Our target was an Activator of Hsp90 ATPase homologue 1/2-like C-terminal domain-containing protein from Pelagibacterium: MSDQGEHSITLSRTIDAPADELFAAWTDPALLEQWQAEQVEFEPFEGGKFRFETTDADEPGVSHVISGTIASYEQDCKLVELWHMEGEGSEHDSTLIVTFAPVDQARTEITIVEIAEAHADAESRIFSIEAWHEALNELAELLE

We started from this 64-residue minibinder: SEEELRRLAEEAARIMKEAFAASPPFKRRMAALYFGSLKYTVSSGQATPEKLEAFMRAFRSLRG

In silico complex, binder last:
Amino acid sequence: MSDQGEHSITLSRTIDAPADELFAAWTDPALLEQWQAEQVEFEPFEGGKFRFETTDADEPGVSHVISGTIASYEQDCKLVELWHMEGEGSEHDSTLIVTFAPVDQARTEITIVEIAEAHADAESRIFSIEAWHEALNELAELLE
Amino acid sequence: SEEELRRLAEEAARIMKEAFAASPPFKRRMAALYFGSLKYTVSSGQATPEKLEAFMRAFRSLRG
Repeated sequence: MSDQGEHSITLSRTIDAPADELFAAWTDPALLEQWQAEQVEFEPFEGGKFRFETTDADEPGVSHVISGTIASYEQDCKLVELWHMEGEGSEHDSTLIVTFAPVDQARTEITIVEIAEAHADAESRIFSIEAWHEALNELAELLE
Repeated sequence: SEEELRRLAEEAARIMKEAFAASPPFKRRMAALYFGSLKYTVSSGQATPEKLEAFMRAFRSLRG
């Protein structure tokens, strides 16, 4: 019988920002460069492509890149991203589902669901949750 | 050999944990993704010495 969803993590957080501002922070390259990655390309529409690049601090000219496609784009309420780690096969890809639910006109509950085969491993889930939690701390500092 | 692959995989995991602890938030997300890839590679029987050494290089490059 069903065993779907066991290869995922979920985290939620209320951020003191309106849903449209929080959504913009996820879809505007200039804002994304302040919290998500050092260099960002992002086409803000369904089927659009994106690229997040972070440079190696120790070896100039080496970088780490996530690229992907926006599978769903619902203005101010939902974003689905298909993430690909450059240099790895597609079996290492992940799906990121982000929802933005207003608590009131000044605060928003953001929920992140990340689906990946790696999340079958408990330690991998722990590291991913910690990494996303810290990313959300930076996002909150940017917007609050 | 199988024992050599196990030793390399254990070393890669140790290096990742050290890199994760020393990394800023941007790089911690990448480290977690690489760690997931390492675990999948080992559990799926796809590990080779070359792949495991590549993971170690990636983890080292994410420090700081």

Let's look at the site. The binder's second helix lay across the target's strand residues I66, W83 and M85 and against a target helix bearing F127 and several glutamates. The binder's first helix also reached F127, while its third met target H64. Nothing here was measured at the bench; every structure and every effect on binding was computed.

Each round was compared with the best design so far, which I'll call the reference. The first change was L62N, and the predicted hold on the target was looser. In the binder's third helix, leucine had rested against target H64. Asparagine instead made a backbone hydrogen bond to target D58, and binder M16 lost touch with target F127. The polar contact apparently did not repay the lost packing.

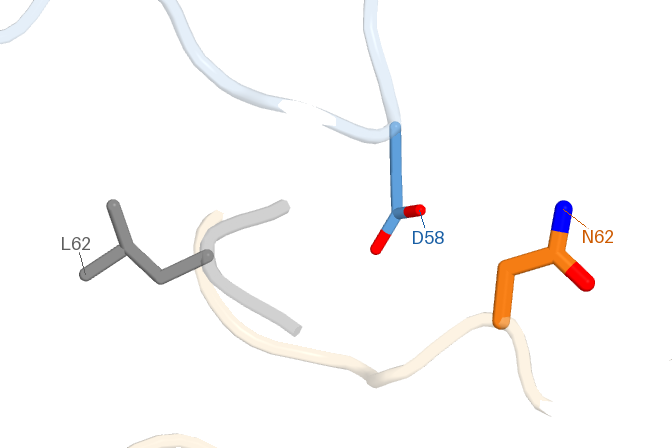
L62N near target D58, with the old binder laid onto the new pose, the old side chain gray, the new orange and target residues blue. The close-ups each come from a single predicted structure, whose polar contacts are dashed; the text counts only contacts that most of the models share.

Next, L33M was set against the reference, and its predicted binding was indistinguishable. In the second helix, either side chain nestled against target I66, W83 and M85, suggesting that this greasy patch accepted both similarly sized hydrophobic residues. Leucine stayed.

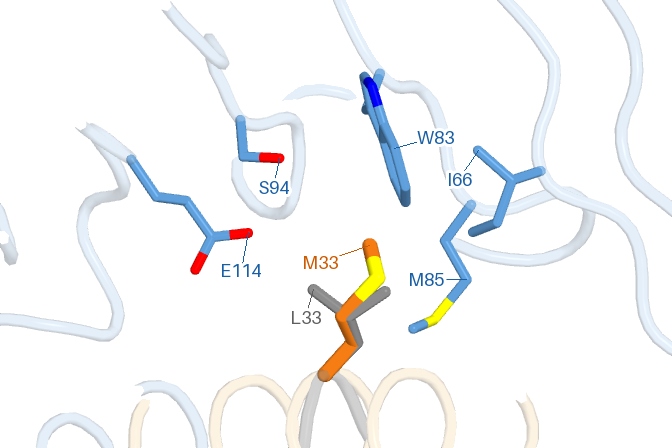
L33M among target I66, W83 and M85.

The computed affinity of A32I came out behind. This second-helix alanine had touched target F127, and isoleucine reached S128 as well. But binder F20 lost target E130, and binder R29 lost target A131, so the branched side chain may have crowded its neighbours out of position.

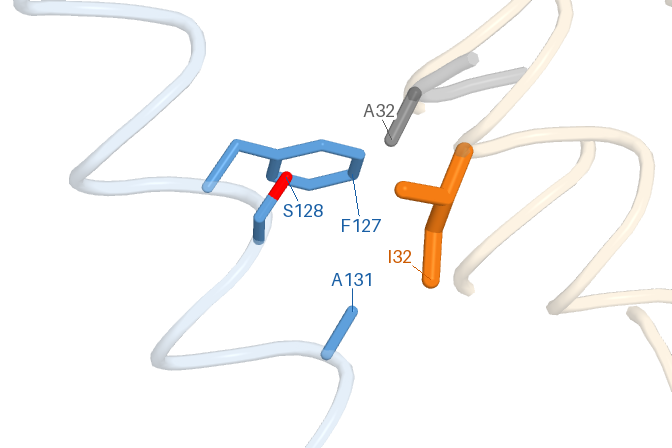
A32I beside target F127, S128 and A131.

With K39R, affinity was expected to stay level. From the second helix, both residues leaned on target D121 and formed salt bridges with D121 and E123. Either positive group seemed to satisfy that acidic pair, and lysine was retained.

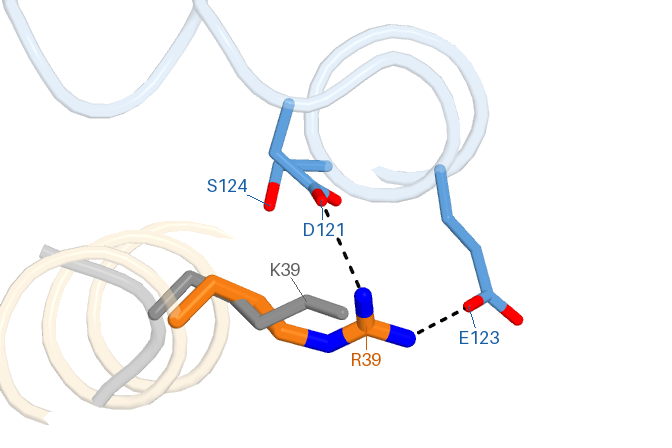
K39R with target D121, E123 and S124.

When R28K was introduced, predicted binding improved. Arginine, early in the second helix, had paired with target E130. Lysine paired with E134 instead and lay against target A131 and E134, perhaps because the shorter chain fitted that surface better. Elsewhere, binder A32 gained a backbone hydrogen bond to target S124, and binder R57 a salt bridge to target E88. This became the reference.

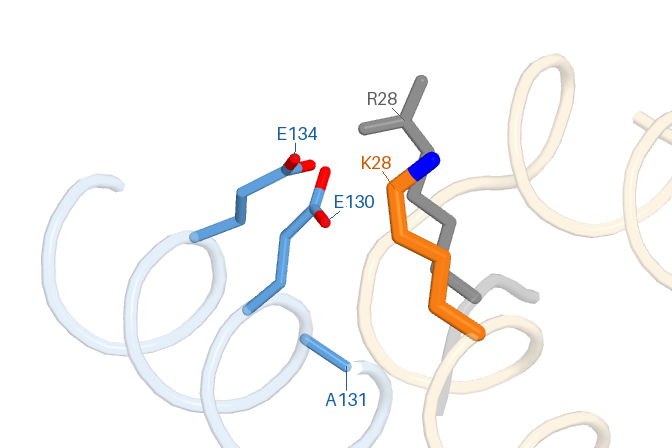
R28K alongside target E130, A131 and E134.

Then came P25K, K28D and R60S together, and the predicted hold was far looser. Binder P25 had sat against target E134, A135 and E138, K28 had paired with E134, and third-helix R60 had only grazed target A57 and D58. The variant could not be placed reliably, so its contacts are unknown. Aspartate facing glutamates could plausibly repel, but no change was isolated.

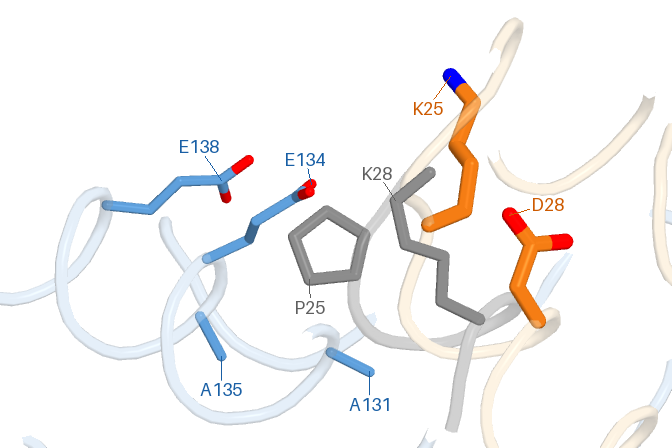
P25K and K28D laid onto the earlier design's pose, near target A131, E134, A135 and E138.

Set against the reference, F20V showed inferior modelled binding. The first-helix phenylalanine had spanned target F127, E130 and A131, whereas valine reached only F127. Binder K28 also lost target A131. Despite some new contacts elsewhere, valine was probably too small to cover this stretch of helix.

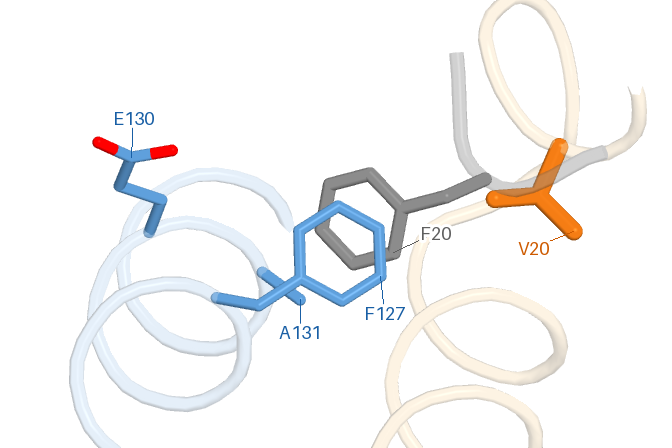
F20V facing target F127, E130 and A131.

With F26D, R29Y and F35S, all in the second helix, predicted affinity came out far behind. Binder F26 had covered target A37, F52, T54 and I66, R29 had hydrogen-bonded to target Q36, and F35 had lain across target E123, S124 and F127. No trustworthy pose emerged. Replacing two rings with small polar groups likely removed much packing, though the blame cannot be divided from this round.

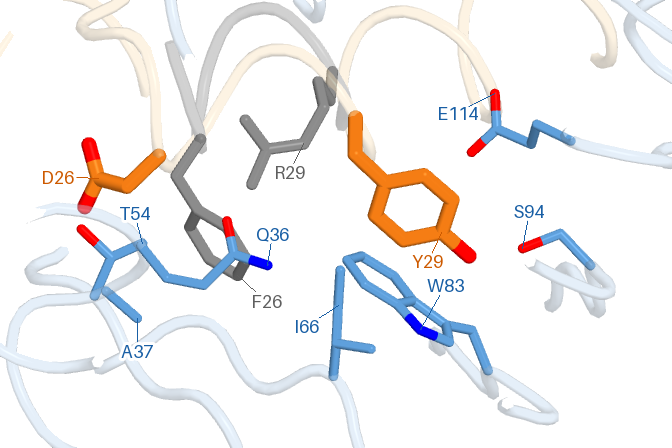
R29Y and F26D laid onto the earlier design's pose, with target Q36, A37, T54, I66 and W83.

With R29Y alone, affinity was expected to sink below the reference. Arginine had bonded to target Q36 while lying along A131 and W132. Tyrosine kept W132, reached target I66 and W83, and hydrogen-bonded to E114, while binder R57 lost its salt bridge. The new partners apparently did not replace the old. The drop was smaller than the triple's, implicating F26D, F35S or both there.

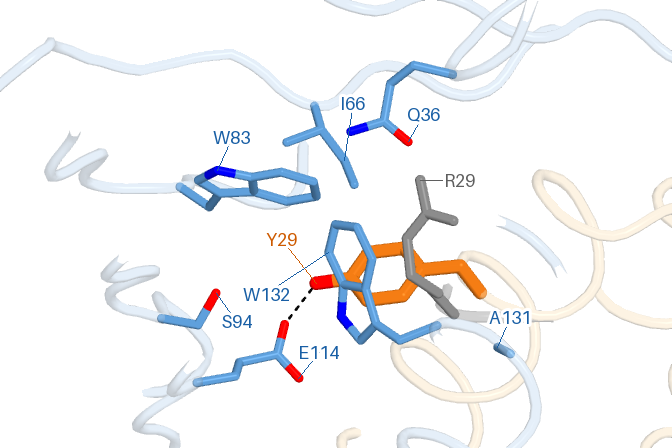
R29Y amid target Q36, I66, W83, E114 and W132.

The next change was F35Q, and the modelled hold was far looser. Glutamine traded the ring's packing against target E123, S124 and F127 for a hydrogen bond to S124, and several backbone bonds shifted. I read this as a surface that needed broad nonpolar cover, which an amide could not supply.

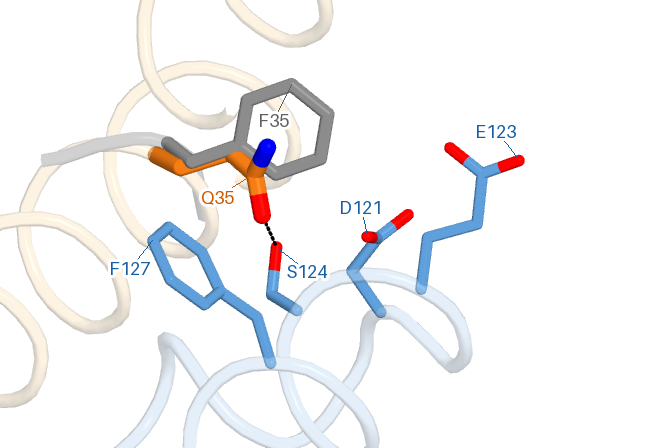
F35Q next to target E123, S124 and F127.

A variant carrying Y34S, G36T and S37Q in the second helix had inferior predicted binding. Tyrosine had pressed against target M85 and H92, while serine only brushed M85 and S90. Threonine added packing on target H92 and A118 and a hydrogen bond to S124. Glutamine kept position 37's bond to H92 and also reached target S90 and E91. Lost bulk at 34 may have outweighed these gains, or the larger neighbours may have fitted poorly.

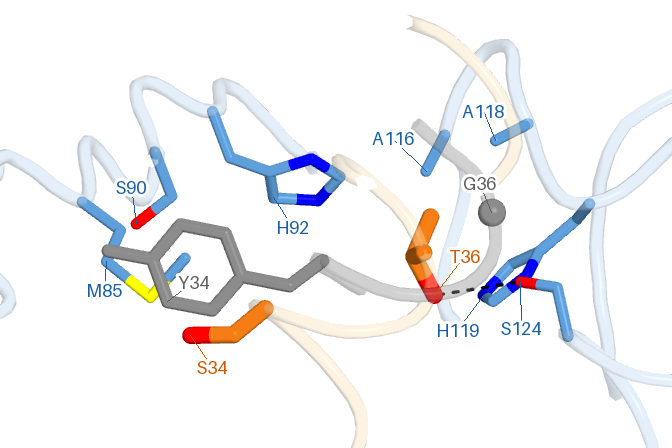
G36T and Y34S with target M85, S90, H92, A118 and S124.

For K17R, F20L and Y34F together, computed affinity came out far behind. Binder position 17, in the first helix, kept its salt bridge to target E123 and its contact with F127. Leucine, however, lost target E130 and A131, phenylalanine lost target H92, and binder M16 slipped off F127. The thinner packing echoed F20V, although we cannot single out a cause.

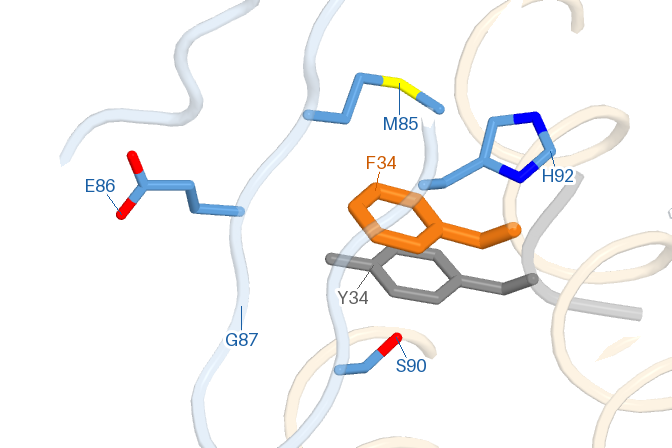
Y34F near target M85, S90 and H92.

When K17R was introduced by itself, predicted binding weakened. Arginine preserved the salt bridge to target E123 but lost lysine's contact with F127, suggesting that packing mattered alongside charge. This smaller loss did not account for the whole of the preceding one.

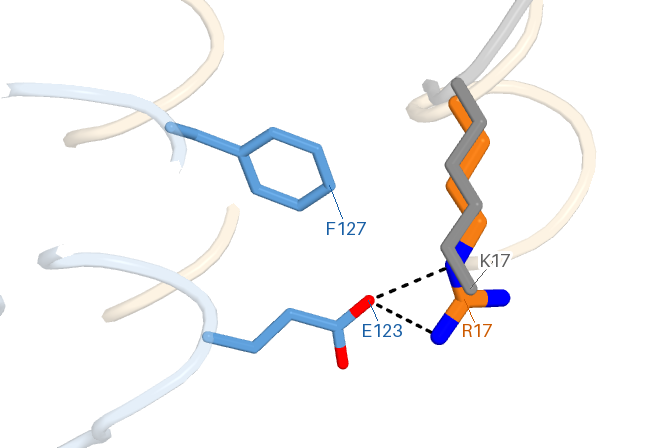
K17R with target E123 and F127.

Then we had M30L, Y34I and Y40H, and the predicted hold was tighter. All sat in the second helix. Leucine kept target I66 and M85 but released H64, isoleucine retained target M85 and H92, and position 40 had no steady partner before or after. Binder F26 gained target W83, while binder L62 lost H64. Compact aliphatic side chains may have seated better on the hydrophobic strands, but the credit belongs to the set, which became the reference.

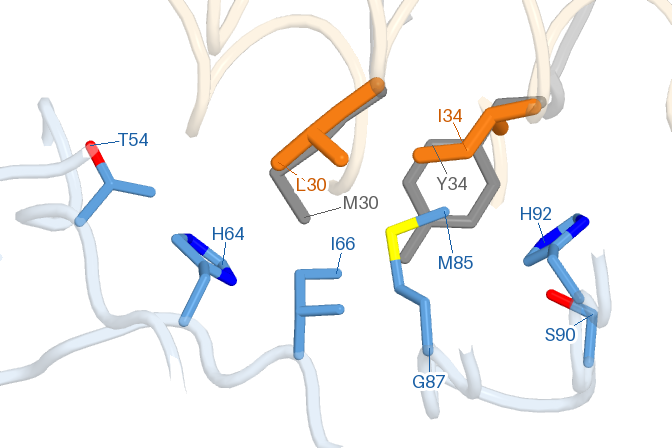
Y34I and M30L by target H64, I66, M85 and H92.

Against that reference, A31L showed superior computed binding and was carried forward. Neither residue at this second-helix position touched the target consistently, so direct contacts don't explain the gain. Binder L62 regained target H64 as S61 stopped packing there, and binder R63 met target A57. Leucine may have adjusted how the binder's own helices sat together.

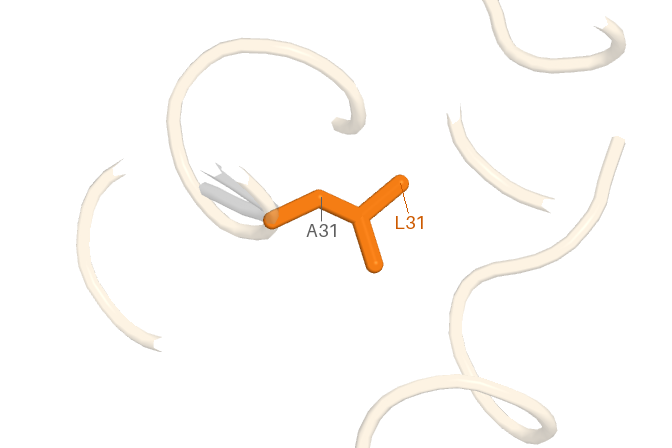
A31L, with no target residue close enough to be drawn.

With K17R in this new background, affinity was expected to stay level, and lysine remained. This time arginine kept both the salt bridge to target E123 and the contact with F127, consistent with lost packing having caused its earlier penalty when tried alone.

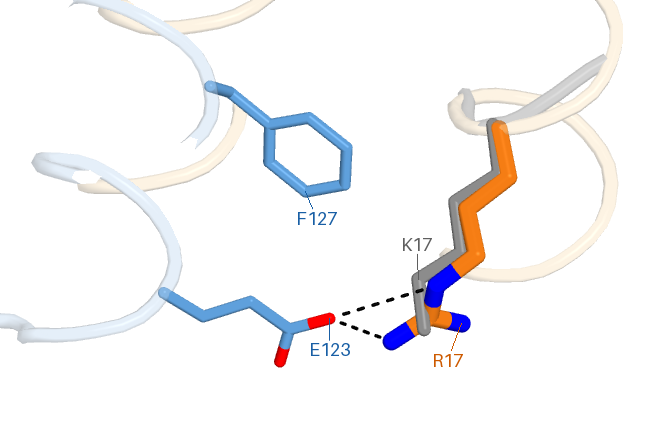
K17R beside target E123 and F127.

The best design overall carried R28K, M30L, A31L, Y34I and Y40H, and was predicted to bind far better than the start: SEEELRRLAEEAARIMKEAFAASPPFKKRLLALIFGSLKHTVSSGQATPEKLEAFMRAFRSLRG

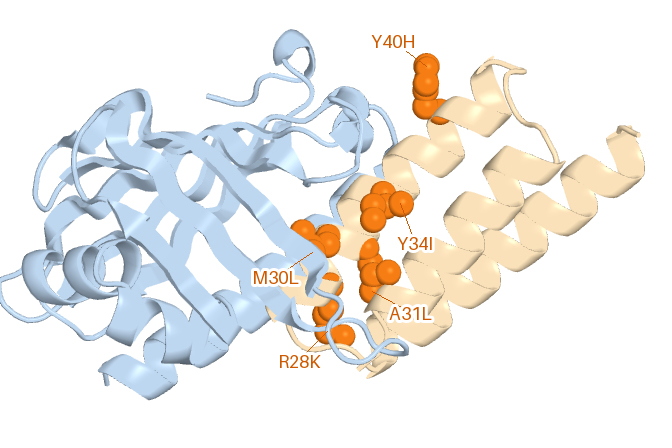
The whole final complex, with the target pale blue, the binder pale orange and side chains that differ from the start as orange spheres.

So what did this target want? The predictions favored phenylalanines at binder positions 20 and 35 around target F127, with a small alanine at 32. Over the target's strands, they favored hydrophobic cover from binder F26, L30 and I34, though these were only varied in groups. Leucine suited binder 62, against target H64, and also 31, away from direct contact.

They also favored positive charge facing the target's acids: binder K17 at E123, K28 at E134, and lysine or arginine at 39 for D121 and E123. Binder R29 supplied the hydrogen bond to target Q36. By the same predictions, you would avoid shrinking 20, adding branched bulk at 32, putting tyrosine at 29, and probably placing an acid at 28. Above all, you would avoid trading nonpolar packing for a hydrogen bond, at 62 and especially at 35.